A glutamate on a strand near the N terminus, met by arginines from the binder, is the most distinctive residue of this site on a bacterial plasmid stabilization protein. The site runs from that strand onto neighbouring helices, and the binder is a 124-residue nanobody. Every structure and binding effect described here is computed, and none is measured.

Target sequence: MNYEVELAPPAQKDLDAFRGKLLAKFETLILALSDNPRPRHSKKLSGGGSNWRIRSGAYRILYEIDEKRKTVRVYRIAHRKDVYK

Starting nanobody: QLQLVESGGGLVQAGGSLRLSCTASGRLRVMGWFRQGPGKEREFVASISRSGGSTYYADSVKGRFTISRDNAKNTLYLQMNSLKSEDTAVYYCAKSVTYDDDPGLLERSGLVVWGKGTRVTVSS

Folding the sequences together gives this model.
């Protein structure tokens, strides 16, 4: 029952800004979405659709879940101050 | 549950050949092979672009191993020739999570899905 995880181009670009332990932590959190796209520390975002976020320190990983296709698409990794655009 | 299933490992004499296969599911991505020898860290072996048009090899296997893929079957291959005892390892199929088509990035990226591995033993 695993989900296929993918990164949208903006999230790939976001990851380019990180190094070391922080990058490794984000990679671990993203890959874990394959087994559980709704971990305990996740939150469904308002405004409809199936948009979710998980937090890592001051950062948020934004993703959407497509239950029909069994995919998780990560589309942003951003500082909490920037999440609301 | 399993996204990557390796097969084709076994016992082979030094100088011999062996062909590994990996059946994948999901979207076509950059794929490759890593290996882990006894008491060693996992190391990169080879990678290939989504179309199969671009390949990248570790120096230790260049000229002896050939990576290829059959996208109609979503299957990755590793043809291993002129095998040495140093090639003894568990070989892991790997698939990139990102859409970037540069096979060189597979070696450096942590966003990789792994198979369970297939054991290759090269006897002298």
């Amino acid at each position: 029952m695993n989900y296929e995880v993918e990164l949208a181009p903006p999230a790939q670009k976001d990851l380019d800004a990180f190094r070391g332990k922080l990058l490794a932590k984000f990679e671990t959190l993203i890959l874990a979405l394959s087994d559980n796209p709704r971990p305990r520390h996740s939150k469904k975002l308002s405004g409809g659709g199936s948009n979710w976020r998980i937090r890592s320190g001051a950062y948020r990983i934004l993703y959407e879940i497509d239950e029909k296709r069994k995919t998780v698409r990560v589309y942003r990794i951003a500082h909490r101050k920037d999440v609301y655009k | 549950q399993l996204q990557l299933v390796e097969s084709g490992g076994g016992l082979v004499q030094a100088g011999g050949s062996l062909r590994l296969s990996c059946t994948a599911s999901g979207r076509l991505r950059v794929m490759g092979w890593f290996r882990q020898g006894p008491g060693k860290e996992r190391e990169f072996v080879a990678s290939i672009s989504r179309s199969g048009g671009s390949t990248y090899y570790a120096d230790s296997v260049k000229g002896r191993f050939t990576i290829s893929r059959d996208n109609a079957k979503n299957t990755l291959y590793l043809q291993m020739n002129s095998l040495k005892s140093e090639d003894t390892a568990v070989y892991y199929c790997a698939k990139s999570v990102t859409y970037d088509d540069d096979p060189g990035l597979l070696e450096r990226s942590g966003l990789v899905v792994w198979g369970k591995g297939t054991r290759v033993t090269v006897s002298s």

Numbering is sequential along each chain and follows no antibody scheme. The glutamate is target E6, which forms salt bridges with R27 and R29 in the binder's first binding loop, CDR1. At the base of the long CDR3 loop, binder K95 pairs with target E4. Further along, binder V97 lies against target V5 and E6, and binder T98 against target Q12. At the loop's far end, binder G110 and L111 meet the helix carrying target E27, I30 and L31. Each mutant is compared with the parent, meaning the best design so far.

The R27Y and G110F variant shows poorer predicted binding. In the parent, binder R27 has its salt bridge to target E6 and a backbone hydrogen bond to target E4, while binder G110 makes a backbone hydrogen bond to target E27. The mutant cannot be placed reliably, so the lost charge and the added bulk are both possible causes. Neither substitution is kept.

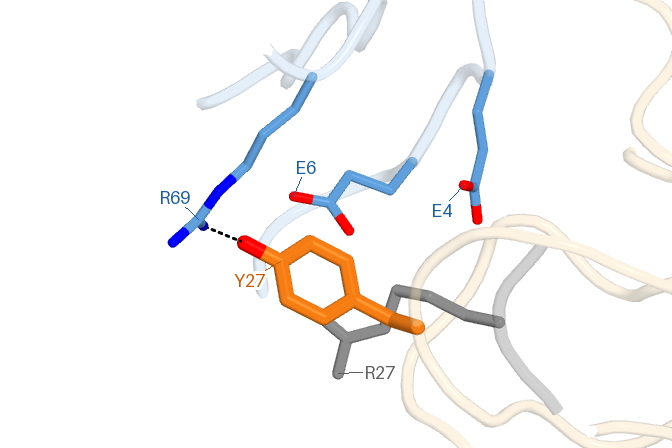
R27Y is shown near target E4, E6 and R69, with the old side chain gray, the new one orange and target residues blue. These views use one predicted model apiece and draw its polar contacts as dashes; the text counts only contacts that most of the models share.

The predicted outcome of V97I with V112L is a gain in binding to the target. Binder I97 keeps target V5, trades E6 for the hydrophobic L31, and forms a main-chain hydrogen bond with target L7. Its extra carbon plausibly helps span the gap between strand and helix. Binder residue 112 only grazes target L31 before and after, and binder L111 loses target L7, I30 and L31. New hydrogen bonds join binder Q3 to target S34 and binder Y99 to target Q12. Both substitutions enter the parent.

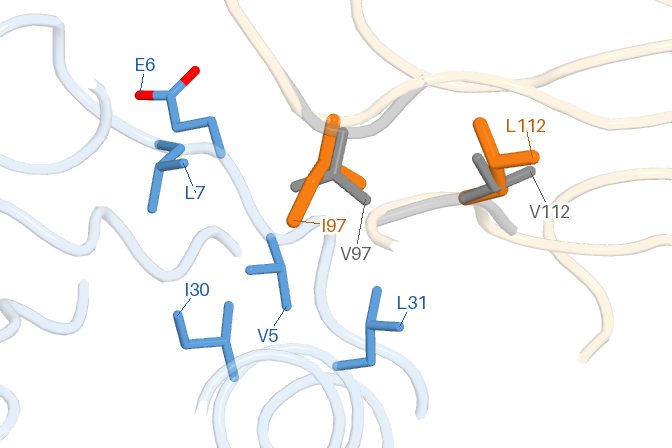
V97I and V112L are shown with target V5, E6, L7, I30 and L31.

With R27N and K95H, the binder is a far weaker predicted hit than the parent. The substitutions replace the cations that pair with target E6 and E4, respectively, with shorter and largely neutral side chains. No dependable pose emerges, but poorer charge matching with the acidic strand is a reasonable inference. The parent stands.

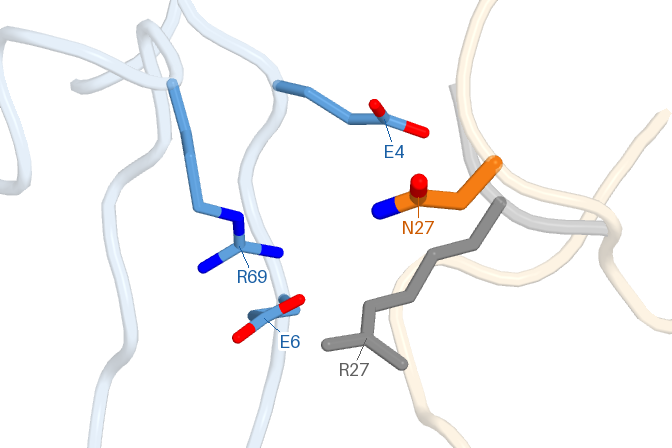
R27N is shown beside target E4, E6 and R69.

According to the structural model, R27Y with Y99S decreases binding to the target. Binder Y27 keeps the backbone hydrogen bond to target E4 and rests against target E4 and T71, but cannot make the salt bridge to E6. In CDR3, binder Y99 covers target P9 and bonds to Q12, whereas the small serine only brushes target L7. The main-chain bond from binder I97 to target L7 also goes. Either substitution could be responsible, and both are dropped.

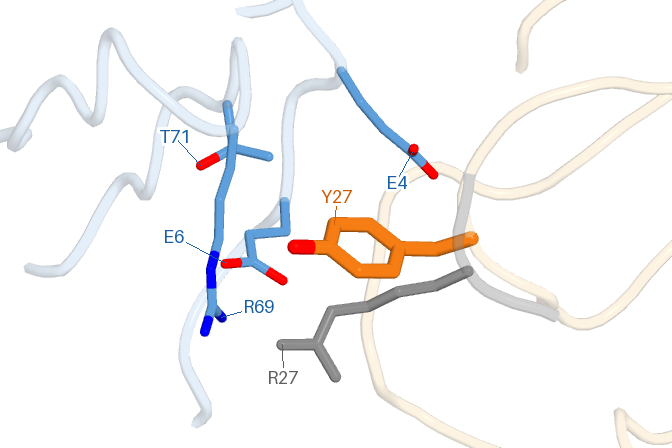
R27Y is shown among target E4, E6, R69 and T71.

Bearing the L112V substitution, the binder is expected to bind the target less strongly. This reversion isolates position 112 and supports keeping leucine. Both side chains hardly reach target L31, so direct contact does not explain the difference. The hydrogen bonds from binder Q3 to target S34 and binder Y99 to target Q12 disappear, suggesting an indirect effect on how the binder sits.

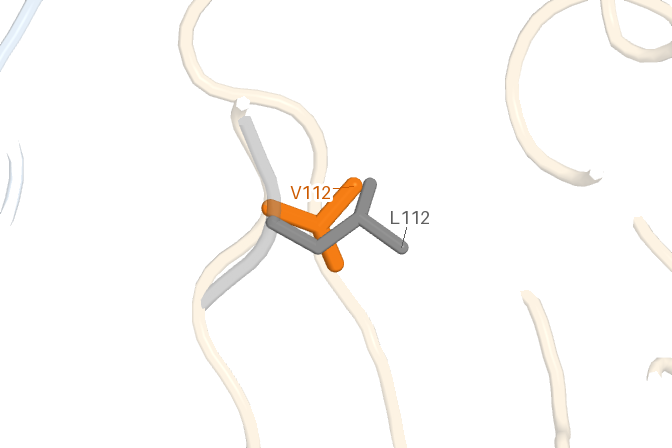
L112V is shown with no target residue close enough to be drawn.

The R29N and T98F variant shows better predicted binding. Binder N29 gives up the salt bridge to target E6 and finds no lasting partner, and binder F98 touches target Q12 less than threonine does. These local changes do not account for the gain. Elsewhere, binder I97 gains packing with target L7, binder Y99 settles against target Q12, and binder R27 no longer sits near the like-charged target R69, although binder Q3 loses its hydrogen bonds. Better overall seating may be the reason, and the pair is carried forward.

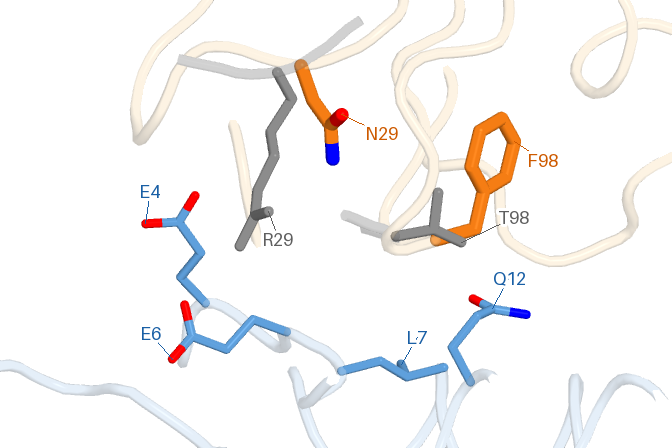
R29N and T98F are shown with target E4, E6, L7 and Q12.

The computed outcome of I97L is a loss of binding to the target. Leucine still meets target V5 and L31 but no longer L7, while binder L111 picks up target L7 and I30. Since the two side chains are the same size, shape probably matters: isoleucine branches next to the backbone, which tends to suit an extended chain lying beside a strand. Binder I97 stays.

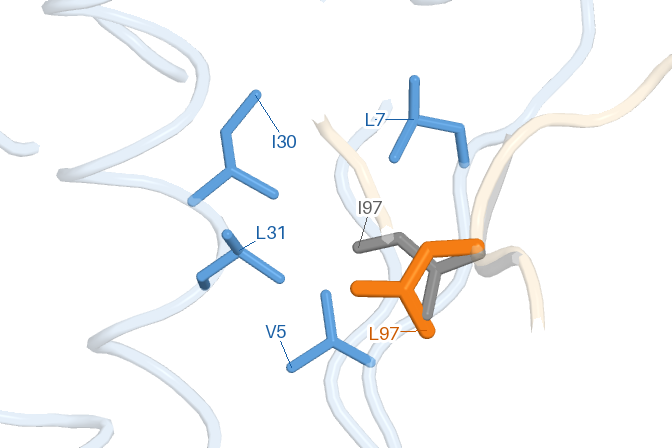
I97L is shown against target V5, L7, I30 and L31.

With D100Y, the binder is a far stronger predicted hit than the parent. Binder D100, in CDR3, holds a negative charge close to target D16 on a helix. Tyrosine lies against target Q12 and D16 and hydrogen bonds to D16, so a likely repulsion gives way to a complementary contact. Binder I97 loses its packing with target L7, which is evidently affordable here. Y100 joins the parent.

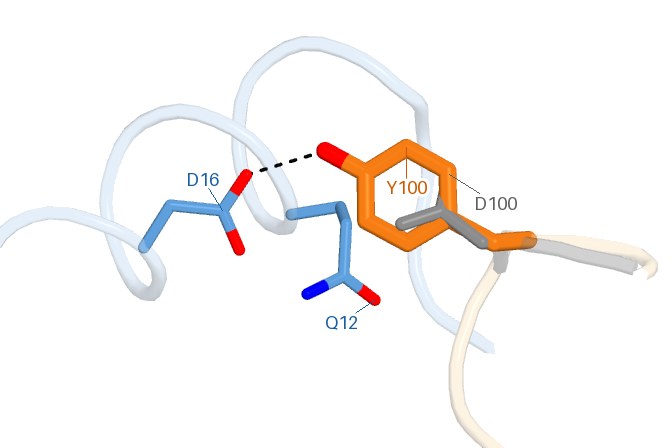
D100Y is shown beside target Q12 and D16.

According to the structural model, I97L with Y100T sharply decreases binding. The mutant has no trustworthy placement from which to read contacts. Threonine is probably too short to reproduce the tyrosine's contacts with target Q12 and D16, and leucine at binder position 97 is already unfavourable alone. Their shares of the loss are unknown, and neither is kept.

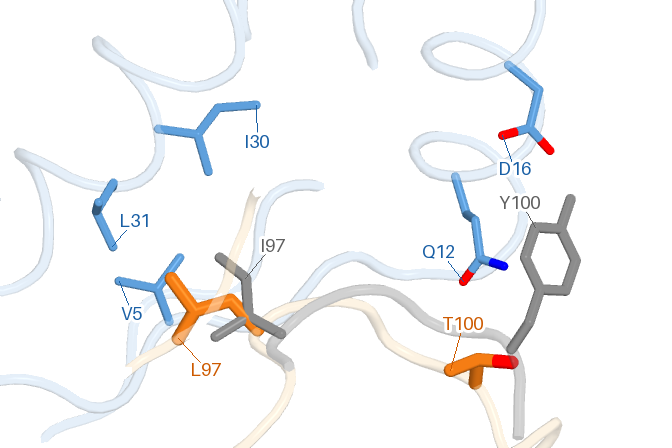
I97L and Y100T are shown with target V5, Q12, D16, I30 and L31.

Bearing F98L and L111I, the binder is predicted to bind far less strongly. In the parent, binder F98 only skims target L7 and Q12, while binder L111 nestles against target L15 and E27. The mutant's pose is uncertain. Altered branching at 111 could spoil the fit against the helices, or F98 could be supporting the loop's shape. The parent retains both residues.

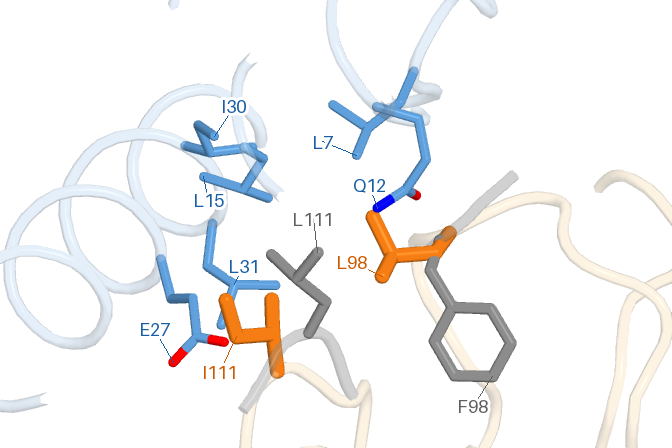
L111I and F98L are laid onto the parent's pose, near target L7, Q12, L15, E27, I30 and L31.

The Y99Q and G110W variant shows much poorer predicted binding, and it docks differently. Binder residue 99 leaves target P9 and Q12 for the strand, hydrogen bonding to target E4 and the main chain of V5 and L7. Binder W110 keeps the backbone bond to target E27 and reaches target G20, L23 and A24. The bulky tryptophan may force the shift, but whatever the cause, new contacts in another pose need not make up for the old ones. The mutant is set aside.

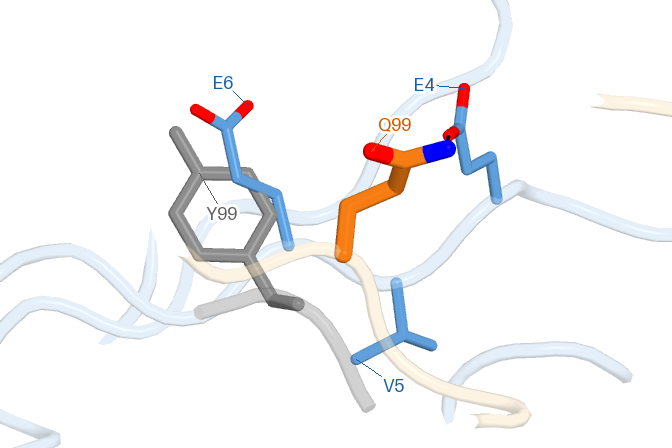
Y99Q is shown near target E4, V5 and E6, with the parent laid onto the mutant's pose.

The modelled outcome of Y99N with L112V is a large loss of binding. No reliable complex is obtained. Asparagine lacks the ring that binder Y99 lays over target P9 and Q12, and valine at binder position 112 repeats an unfavourable change at the fringe of target L31. Both may contribute, and the parent is unchanged.

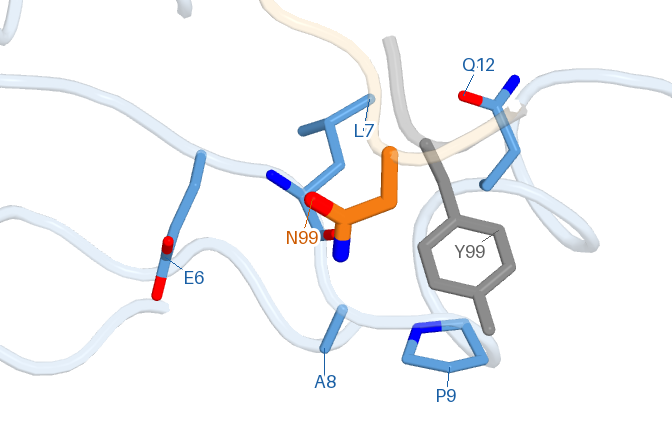
Y99N is laid onto the parent's pose beside target E6, L7, A8, P9 and Q12.

With G110Y and L112V, the binder is a much weaker predicted hit than the parent. Binder Y110 leans on target E27 but loses the backbone hydrogen bond that glycine makes there, and binder residue 112 remains marginal to target L31. Binder I97 loses target L31, and added contacts from binder Q1, R27 and L111 do not compensate. Glycine may allow a closer approach to the helix, though the known cost of L112V clouds that reading. Neither is adopted.

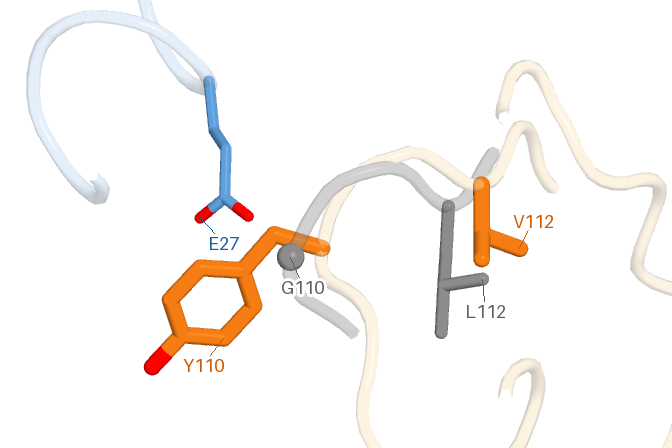
G110Y and L112V are shown with target E27.

According to the structural model, Y99Q alone decreases binding. Glutamine retains the contacts with target P9 and Q12, adds target L7 and A8, and hydrogen bonds to the L7 backbone. However, binder G110 loses its bond to target E27. The longer list of local contacts does not explain the result; the lost bond, or the better fit of an aromatic ring against proline, might. Binder Y99 remains.

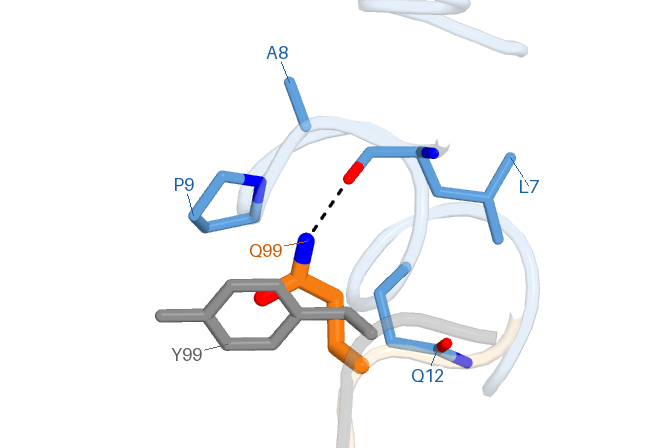
Y99Q is shown against target L7, A8, P9 and Q12.

Bearing R27N and Y100D, the binder is expected to bind much less strongly. Binder N27 preserves the contacts with target E4 but offers target E6 a hydrogen bond in place of a salt bridge. Binder D100 loses target D16 and scarcely reaches Q12. Undoing the earlier D100Y gain probably explains much of the drop, leaving the cost of R27N unresolved. Both are discarded.

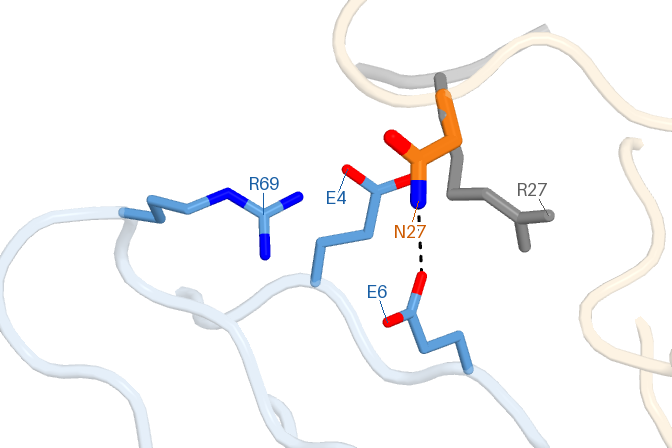
R27N is shown with target E4, E6 and R69.

The Y99W and Y100F variant shows far poorer predicted binding. Binder W99 keeps target P9 and the backbone bond to target Q12, but no longer lies against Q12. Binder F100 keeps target Q12 and loses both packing and hydrogen bonding with target D16. This points to the tyrosine hydroxyl at 100, although the larger ring at 99 may share the blame. Both tyrosines stay.

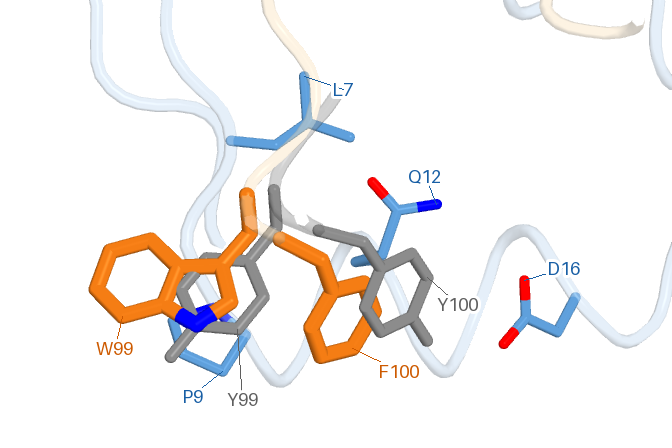
Y99W and Y100F are shown near target L7, P9, Q12 and D16.

The predicted outcome of K95Y with L111I is a large loss of binding. Tyrosine cannot replace the salt bridge from binder K95 to target E4, and isoleucine reshapes the side chain that meets target L15 and E27. As with the other L111I mutant, the model settles on no convincing arrangement, so the effects cannot be separated. The parent is kept.

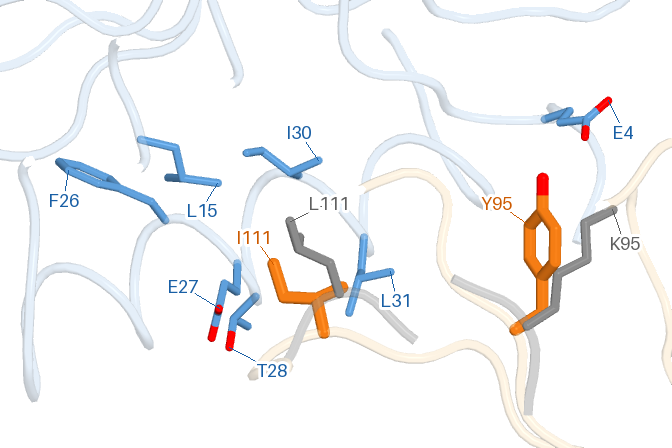
L111I and K95Y are laid onto the parent's pose, with target residues including E4, L15, E27, I30 and L31.

With I97F and Y99M, the binder is a far weaker predicted hit than the parent. Phenylalanine may be too large for the space binder I97 occupies between target V5 and L31, and methionine lacks the flat ring that covers target P9. Without a reliable pose these remain inferences, and neither substitution is carried forward.

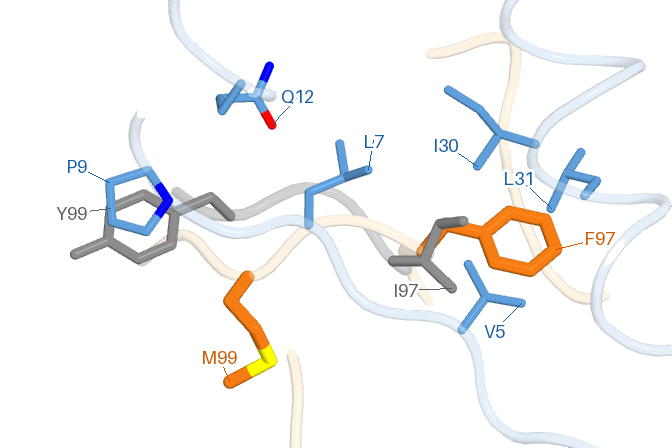
Y99M and I97F are laid onto the parent's pose, near target V5, L7, P9, Q12, I30 and L31.

The best design overall carries R29N, V97I, T98F, D100Y and V112L. It is predicted to bind far better than the starting nanobody, and its interface is modelled with confidence.

Final sequence: QLQLVESGGGLVQAGGSLRLSCTASGRLNVMGWFRQGPGKEREFVASISRSGGSTYYADSVKGRFTISRDNAKNTLYLQMNSLKSEDTAVYYCAKSIFYYDDPGLLERSGLLVWGKGTRVTVSS

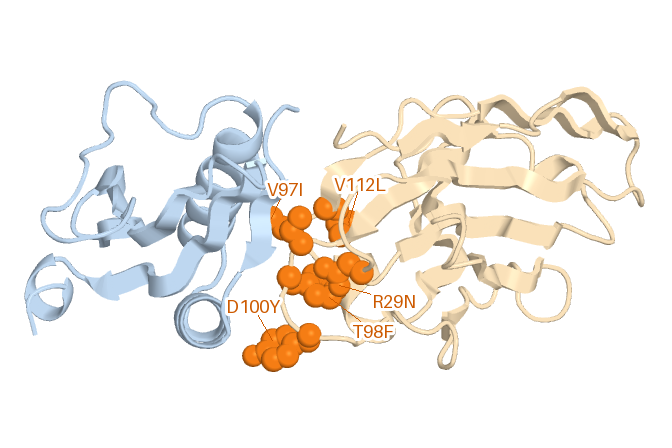
The whole final complex is shown with the target pale blue, the binder pale orange and side chains that differ from the start as orange spheres.

The predictions favor a binder that meets the acidic strand with positive charge, pairing binder R27 with target E6 and binder K95 with target E4. Every mutant that replaces either fares worse, though always alongside another substitution, whereas the salt bridge from binder R29 can be given up, at least together with T98F. Between target V5 and L31, the models prefer isoleucine to leucine at binder position 97. They prefer leucine to valine at binder position 112, despite its slight contact.

On the helices, the clearest preference is for tyrosine at binder position 100, offering a ring to target Q12 and a hydrogen bond to target D16. Tyrosine is also favored at binder position 99, over target P9 and Q12. Binder G110 and L111 hold the region around target E27 and L15 and appear best left alone, although that evidence comes only from paired substitutions. The predictions argue against an acidic side chain facing target D16 and, less directly, against removing the charge at binder positions 27 or 95, or placing large aromatic rings at binder positions 97 or 110.